The binding site on the ribonuclease P protein component from Planctomycetales mixes strong positive charge with exposed nonpolar surface. Arginines and lysines surround aromatic and aliphatic side chains, so a binder must accommodate both kinds of chemistry, paying for every polar group it takes out of water. The starting design is a helical minibinder of 69 residues. All structures here are computed, and every gain, loss or tie is an estimate rather than a measurement.

Target sequence: MRYGIGNHQRLRKPAEFRRVYDGRVRAGDDRLLVFGLPNDSSVTRFGLSVSRKHGNSVTRSQIKRRLREGFRLTQHELPVGWDLILIPRQGVIANTAEYAKSIRKLAAKLPRKI

Starting binder sequence: QEEEASEEEIERYMNRLFTLMAALDEADEEGEENEEADEELSRLSDEAKERFASSDGDGAMLYELARAL

Predicted complex (target, then binder):
């Protein structure tokens, strides 16, 4: 049985990130900014952007892990066949459950904005 | 004109920011650091944040992105 999220569920190339942004579809709250666009498949994928402004390497690894887990926990509740870019807000302390709540809520808003 | 320069300027910021974001995500998948992309992203996001703080349209969207990065 496969554990967690496979690599096919990650955005990989700059063109994929840019395509999502160019669609101009986004939603945000106090924890997270999410861009998204349909990808013509049945698999919802995600990309992350966590930089040095989010903290040192330990903190950044924590944030990345919590975002991946948040996606994993909610992935079957998200719109089907979407590419998402998850951008955590600077200076926000959030656990996995809080990120999962934001991912679920914000991703659900995206199809209504098309 | 100022409007044309603004659109061109926004495009340059967008291209750079998203290229750097993807580079950092790729390094993370490989279990590696990309210090140069991290440093450049930090500088560029700060510049965009200051430049577009009161903007509308695409500038406001770029500001929102820059604030998160």
């Amino acid at each position: 049985m496969r554990y967690g999220i496979g690599n096919h569920q990650r955005l990989r190339k700059p063109a994929e990130f840019r395509r999502v942004y160019d669609g101009r579809v986004r939603a945000g709250d106090d924890r997270l900014l999410v861009f998204g666009l349909p990808n013509d498949s049945s698999v919802t994928r995600f990309g992350l952007s966590v930089s040095r402004k989010h903290g040192n390497s330990v903190t950044r690894s924590q944030i990345k892990r919590r975002l991946r887990e948040g996606f994993r926990l909610t992935q079957h509740e998200l719109p089907v066949g979407w590419d998402l870019i998850l951008i955590p807000r600077q200076g926000v302390i959030a656990n996995t459950a809080e990120y999962a709540k934001s991912i679920r809520k914000l991703a659900a808003k995206l199809p209504r904005k098309i | 004109q100022e409007e044309e320069a603004s659109e061109e300027e926004i495009e340059r910021y967008m291209n750079r920011l998203f290229t750097l974001m993807a580079a950092l995500d790729e390094a993370d998948e490989e279990g590696e650091e990309n210090e140069e992309a991290d440093e450049e992203l930090s500088r560029l996001s700060d510049e965009a944040k200051e430049r577009f703080a009161s903007s509308d349209g695409d500038g406001a969207m770029l500001y929102e992105l820059a604030r998160a990065l």

## Variant 1: F18Y

Binder F18, in helix 1, rests against target F17 and Y21. Given F18Y, the variant is expected to fall short of the starting design in binding, and the edit is dropped. The variant cannot be placed reliably on the target. The added hydroxyl may be hard to accommodate against this aromatic patch.

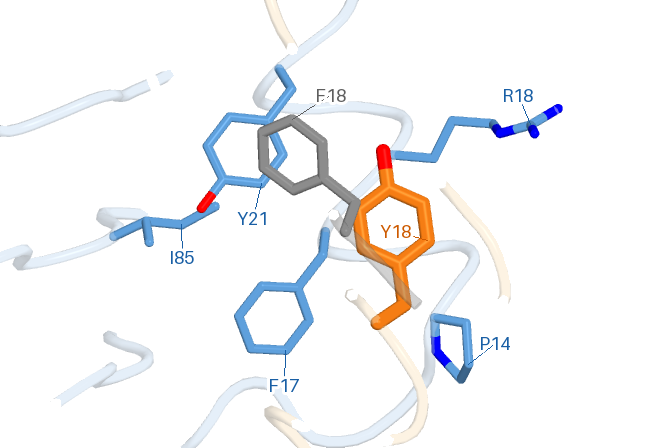
F18Y is shown near target P14, F17, R18, Y21 and I85, with the old side chain gray, the new one orange and target residues blue. Here and below, any dashes link polar atoms that lie close in one sampled model; some don't hold up in repeat predictions, and the text doesn't count them.

## Variant 2: E64Y

Binder E64, in helix 3, forms salt bridges with target R26 and R89 and touches L33. The sequence containing E64Y is predicted to bind far more loosely, and is set aside. No dependable bound structure emerges, but losing a negative charge between arginines is a plausible cause.

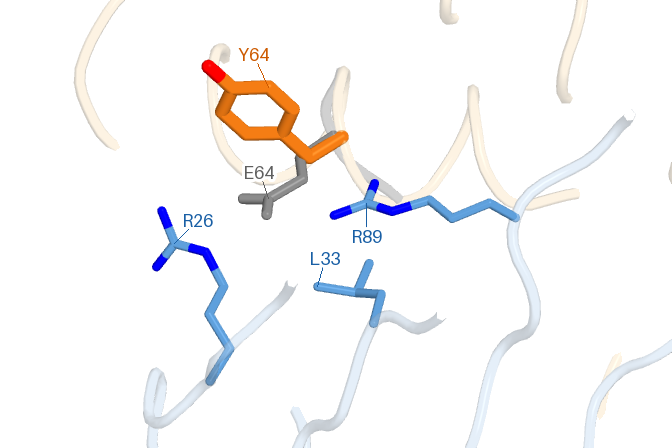
E64Y is shown with target R26, L33 and R89, with the variant laid onto the earlier design's pose.

## Variant 3: F18Y and L69Y

This variant pairs F18Y, at the aromatic patch, with a change to the binder's terminal L69, whose backbone hydrogen-bonds to target S51. Swapping in both tyrosines is predicted to leave a weaker binder, so neither is kept. The binding geometry is again uncertain. Because F18Y is unfavorable alone, the result says little about L69Y.

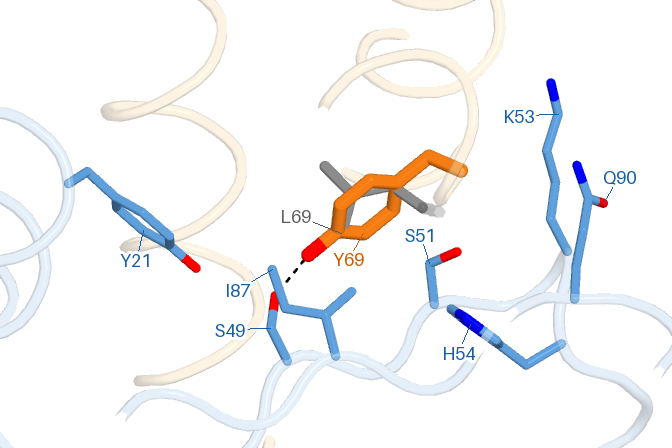
L69Y is shown with target Y21, S49, S51, K53, H54, I87 and Q90.

## Variant 4: D25S and L62M

Binder D25, in helix 1, forms a salt bridge with target R10, touches F17 and hydrogen-bonds to the L48 backbone. Binder L62, in helix 3, only grazes target Y21. Under D25S and L62M, the modelled interface becomes stronger, making this the best design so far.

Binder S25 hydrogen-bonds to target R10 and the L11 backbone while still touching F17, and the binder's M62 backbone bonds to target Y21. A small neutral hydroxyl may be cheaper to bury than a carboxylate, although neither edit can be credited separately.

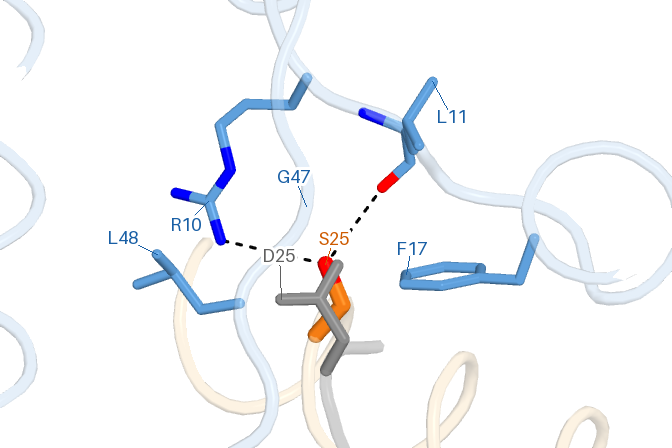
D25S is shown with target R10, L11, F17, G47 and L48.

## Variant 5: F18M

In the best design so far, binder F18 contacts target P14, F17, R18 and Y21. F18M probably improves binding, according to the prediction, and is carried forward. The methionine keeps F17, R18 and Y21 but loses P14, so added contacts do not explain the gain. A flexible nonpolar chain may fit here more comfortably than either aromatic ring.

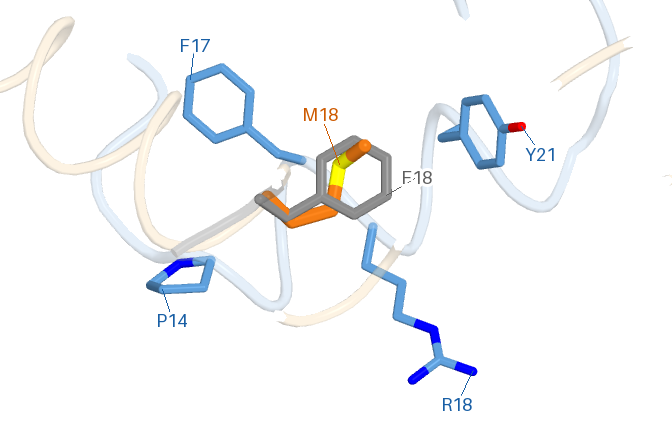
F18M is shown with target P14, F17, R18 and Y21.

## Variant 6: M61Y

Binder M61, in helix 3, lies against target Y21, R24, R26 and F35. The M61Y variant gains predicted affinity and becomes the best design so far. The tyrosine touches Y21, R24 and F35 and adds a hydrogen bond to the target's Y21 backbone. Its ring likely suits the aromatic and arginine neighbors while positioning the hydroxyl at a polar partner.

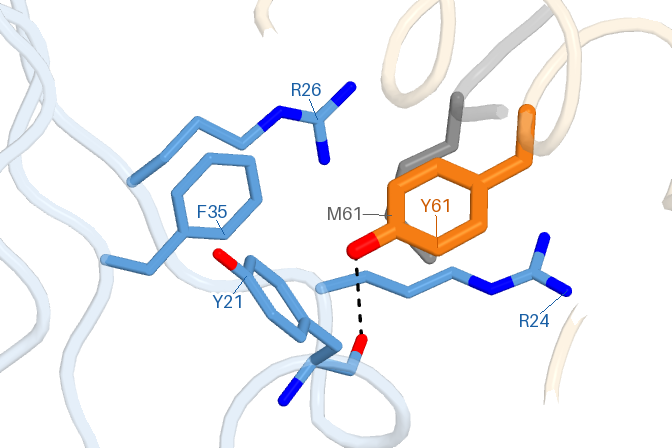
M61Y is shown with target Y21, R24, R26 and F35.

## Variant 7: L24V and Y61I

Binder L24, in helix 1, has no persistent target contact, whereas Y61 supplies packing and the bond to the target's Y21 backbone. Given L24V and Y61I, the variant is expected to roughly equal the best design so far, and is not adopted.

Binder V24 brushes target S49 and V50, while I61 touches target Y21, R24, R26 and F35 without the hydrogen bond. Contacts also shift along helix 1, so the tie may conceal offsetting effects.

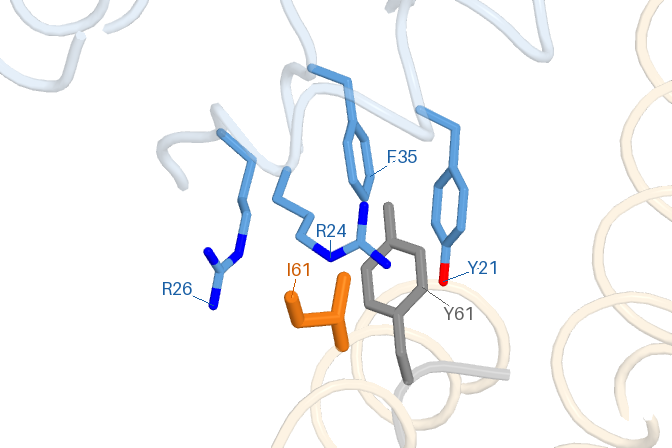
Y61I is shown with target Y21, R24, R26 and F35.

## Variant 8: A22M and S45Q

Binder A22, in helix 1, sits against target K13, P14 and F17, and binder S45, in helix 2, hydrogen-bonds to target K53. The sequence containing A22M and S45Q is predicted to bind far more loosely and is discarded.

Binder M22 retains only P14 and F17, Q45 has no lasting partner, and the binder's M18 and M21 lose nonpolar contacts. Crowding at position 22 could be responsible, but so could the edit at position 45.

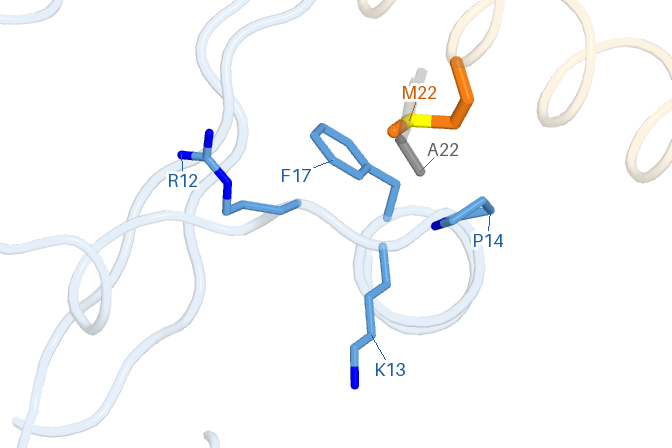
A22M is shown with target R12, K13, P14 and F17.

## Variant 9: Y61L

Binder Y61 touches target Y21, R24 and F35 and bonds to the Y21 backbone. Swapping in Y61L is expected to leave a weaker binder, so tyrosine stays. Leucine reaches those residues and R26 but cannot hydrogen-bond through its side chain, which suggests that nonpolar contact alone does not supply everything tyrosine offers.

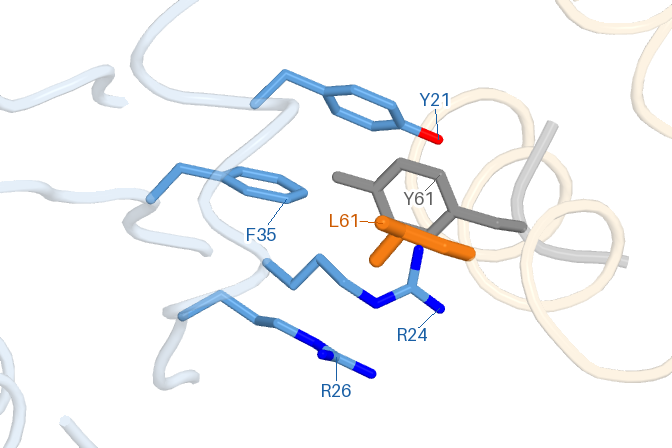
Y61L is shown with target Y21, R24, R26 and F35.

## Variant 10: Y61E

This edit places an acid where the binder's tyrosine meets target Y21, R24 and F35. Under Y61E, the computed interface becomes far weaker, and the edit is rejected. Binder E61 forms a salt bridge with target R26, but the packing and the bond to Y21 disappear, and binder E64 loses its own bridge to R26. The new charge appears to displace an existing pairing while uncovering nonpolar surface.

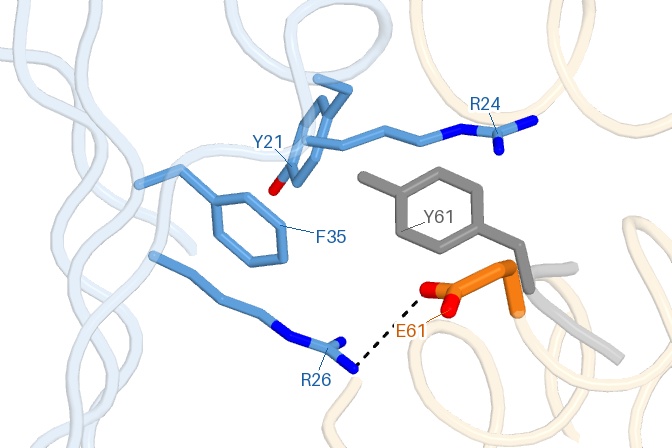
Y61E is shown with target Y21, R24, R26 and F35.

## Variant 11: L65A

Binder L65, a helical turn beyond Y61, contacts target Y21 and F35. By the prediction, L65A probably impairs binding severely, and leucine is retained. Alanine still touches Y21 but no longer reaches F35, likely leaving a gap in the nonpolar center of the interface.

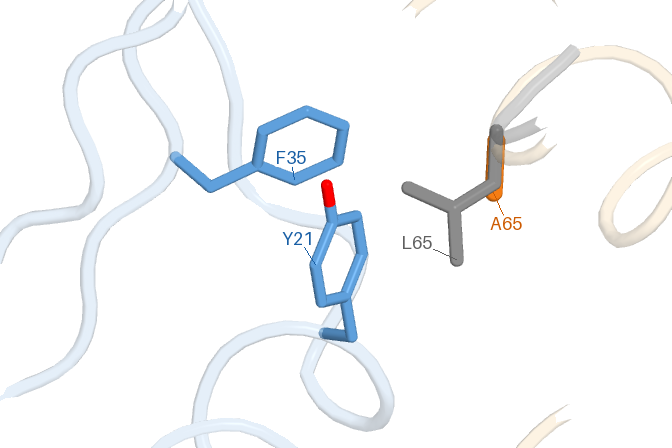
L65A is shown with target Y21 and F35.

## Variant 12: L69I

The binder's terminal L69 hydrogen-bonds through its backbone to target S51. The L69I variant gains predicted affinity and is the new best design so far. The backbone now bonds to target S49 as well as S51. Isoleucine branches close to the main chain and may hold the terminus in a more suitable shape, though this explanation is tentative.

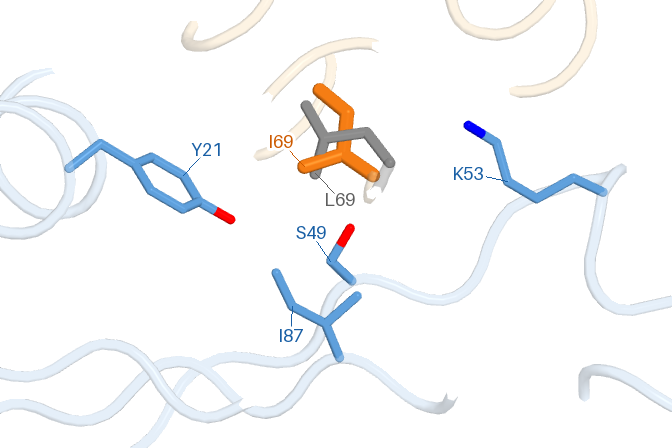
L69I is shown with target Y21, S49, K53 and I87.

## Variant 13: N15D

Binder N15, in helix 1, hydrogen-bonds to target R18. Given N15D, the variant is expected to bind about as well as the best design so far, which remains in place. The aspartate makes only glancing contact with R18 and forms no salt bridge. General attraction to the basic target may make up for the lost bond.

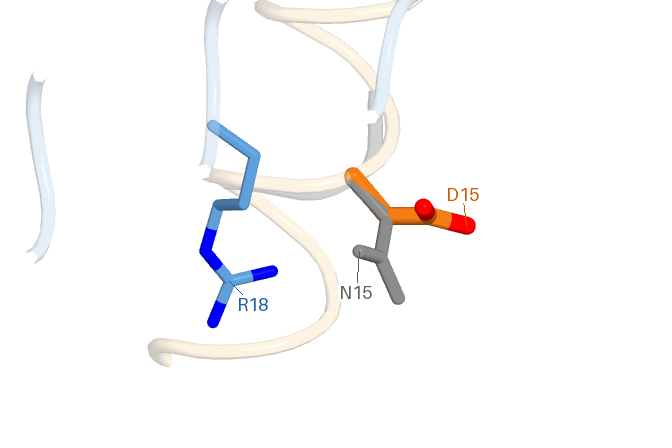
N15D is shown with target R18.

## Variant 14: A68Y

Binder A68, at the end of helix 3, lightly touches target L33, K53, H54 and I87. The sequence containing A68Y is predicted to bind with essentially unchanged tightness and is not taken forward. The ring settles against L33 and I87, but the binder's I69 backbone loses its bond to target S49. These changes may cancel.

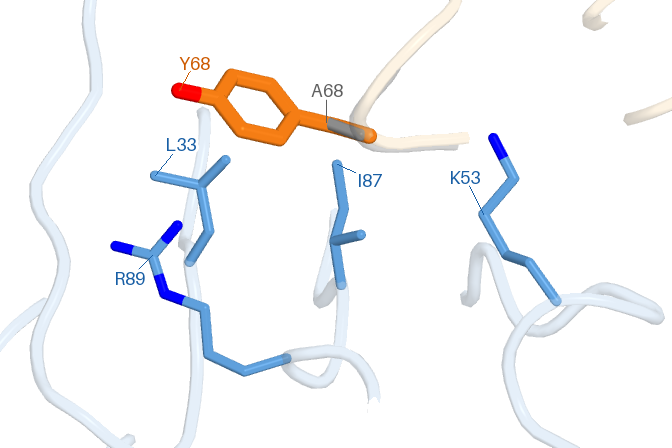
A68Y is shown with target L33, K53, I87 and R89.

## Variant 15: A22S

Binder A22 now rests on target K13 and P14. Swapping in A22S is expected to leave an about equally good binder, and alanine stays. Serine preserves both contacts and hydrogen-bonds to the target's R12 backbone. It seems small enough to fit, with the new bond perhaps only repaying the cost of removing water from its hydroxyl.

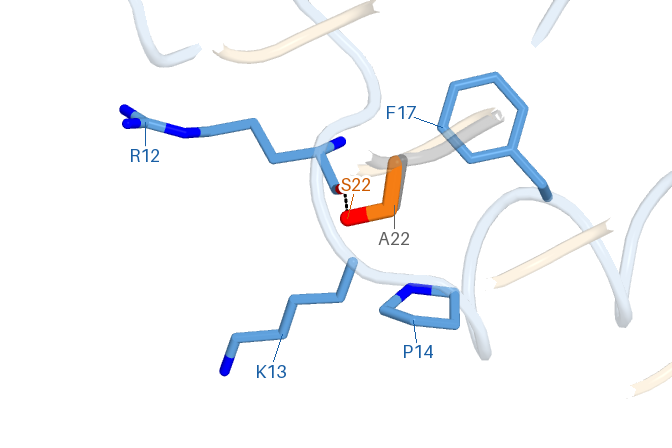
A22S is shown with target R12, K13, P14 and F17.

## Variant 16: Y61I

Here Y61I is made alone, in the design carrying I69, where binder Y61 touches target Y21, R24, R26 and F35 and bonds to the Y21 backbone. Under Y61I, the predicted interface becomes far weaker, so the edit is dropped.

Isoleucine keeps the same neighbors without the hydrogen bond, and binder S25 loses its bond to the target's L11 backbone. Losing the tyrosine anchor may matter, but its cost appears to depend on context. Variant 7 tied with L24V present and leucine at position 69, and the contacts do not settle which difference is responsible.

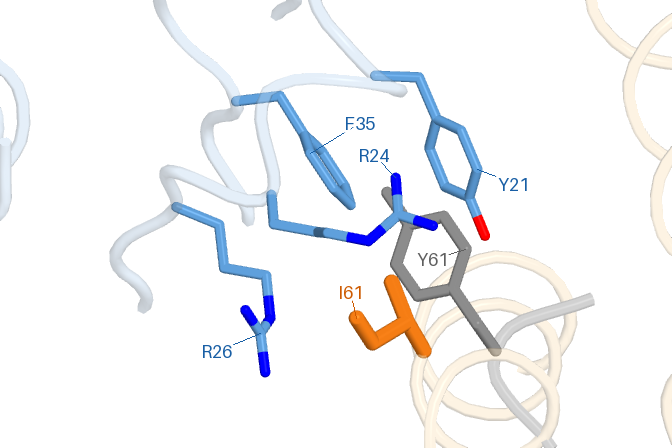
Y61I is shown with target Y21, R24, R26 and F35.

## Variant 17: A22P

Binder A22 meets target K13 and P14 from within helix 1. A22P probably impairs binding greatly, as modelled, and is not kept. Proline touches target R12, K13, P14 and F17, yet the binder's M18, S25 and D28 lose interactions with target P14, L11 and R10, respectively. Lacking a backbone NH, proline likely distorts the helix that positions those residues.

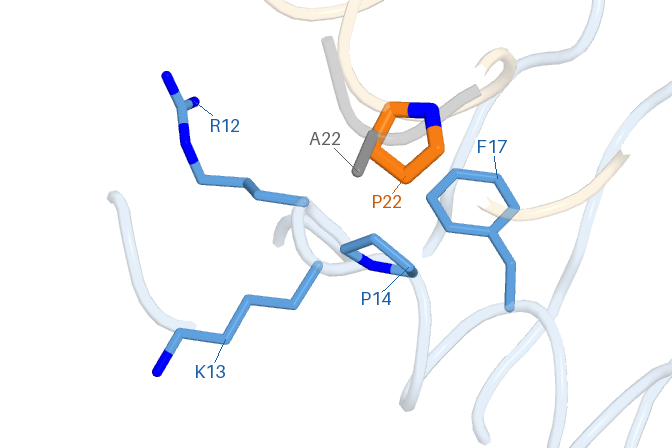
A22P is shown with target R12, K13, P14 and F17.

## Variant 18: Y63F

Binder Y63, in helix 3, makes no sustained contact with the target. The Y63F variant roughly keeps its predicted affinity and is not adopted. Phenylalanine also stays clear of the target, so the hydroxyl presumably contributes little to the interface.

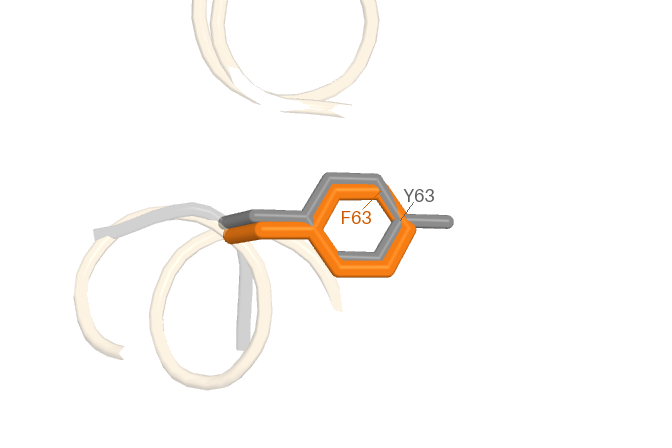
Y63F is shown with no target residue close enough to be drawn.

## What the target asks of a binder

The best design overall is variant 12, which carries F18M, D25S, M61Y, L62M and L69I. It is predicted to bind far better than the starting design, with a confidently modelled interface.

Final binder sequence: QEEEASEEEIERYMNRLMTLMAALSEADEEGEENEEADEELSRLSDEAKERFASSDGDGAYMYELARAI

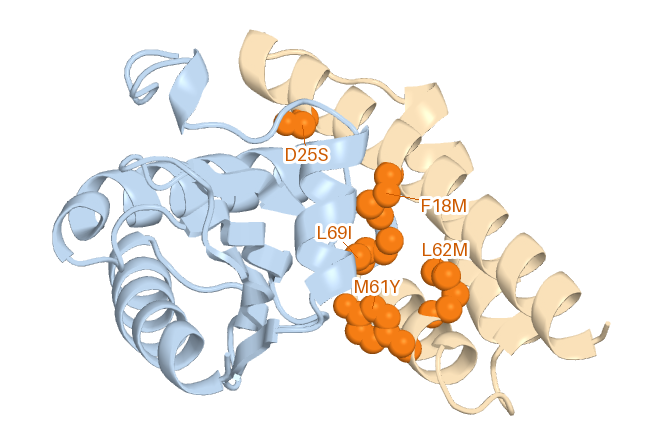
The final complex is shown with the target pale blue, the binder pale orange and side chains that differ from the start as orange spheres.

The predictions favor a nonpolar center over target F17, Y21 and F35. On the binder, this means flexible methionine at 18, supported by M21, leucine's reach at 65, and tyrosine at 61 to combine packing with a backbone hydrogen bond. Position 22 accepts small residues, alanine or serine. Isoleucine is preferred to leucine at 69, where the backbone meets target S49 and S51. Serine at 25 and methionine at 62 are favored as a pair.

Around this center, the models pair binder acids with target arginines, notably E64 with R26. Binder positions 15, 63 and 68 tolerate the edits tried without a predicted gain. The predictions argue against tyrosine at 18 or 64, alanine at 65, proline at 22, A22M together with S45Q, and replacing Y61 alone with an aliphatic or acidic residue. Despite the target's positive charge, they do not reward an extra salt bridge made at the expense of central packing.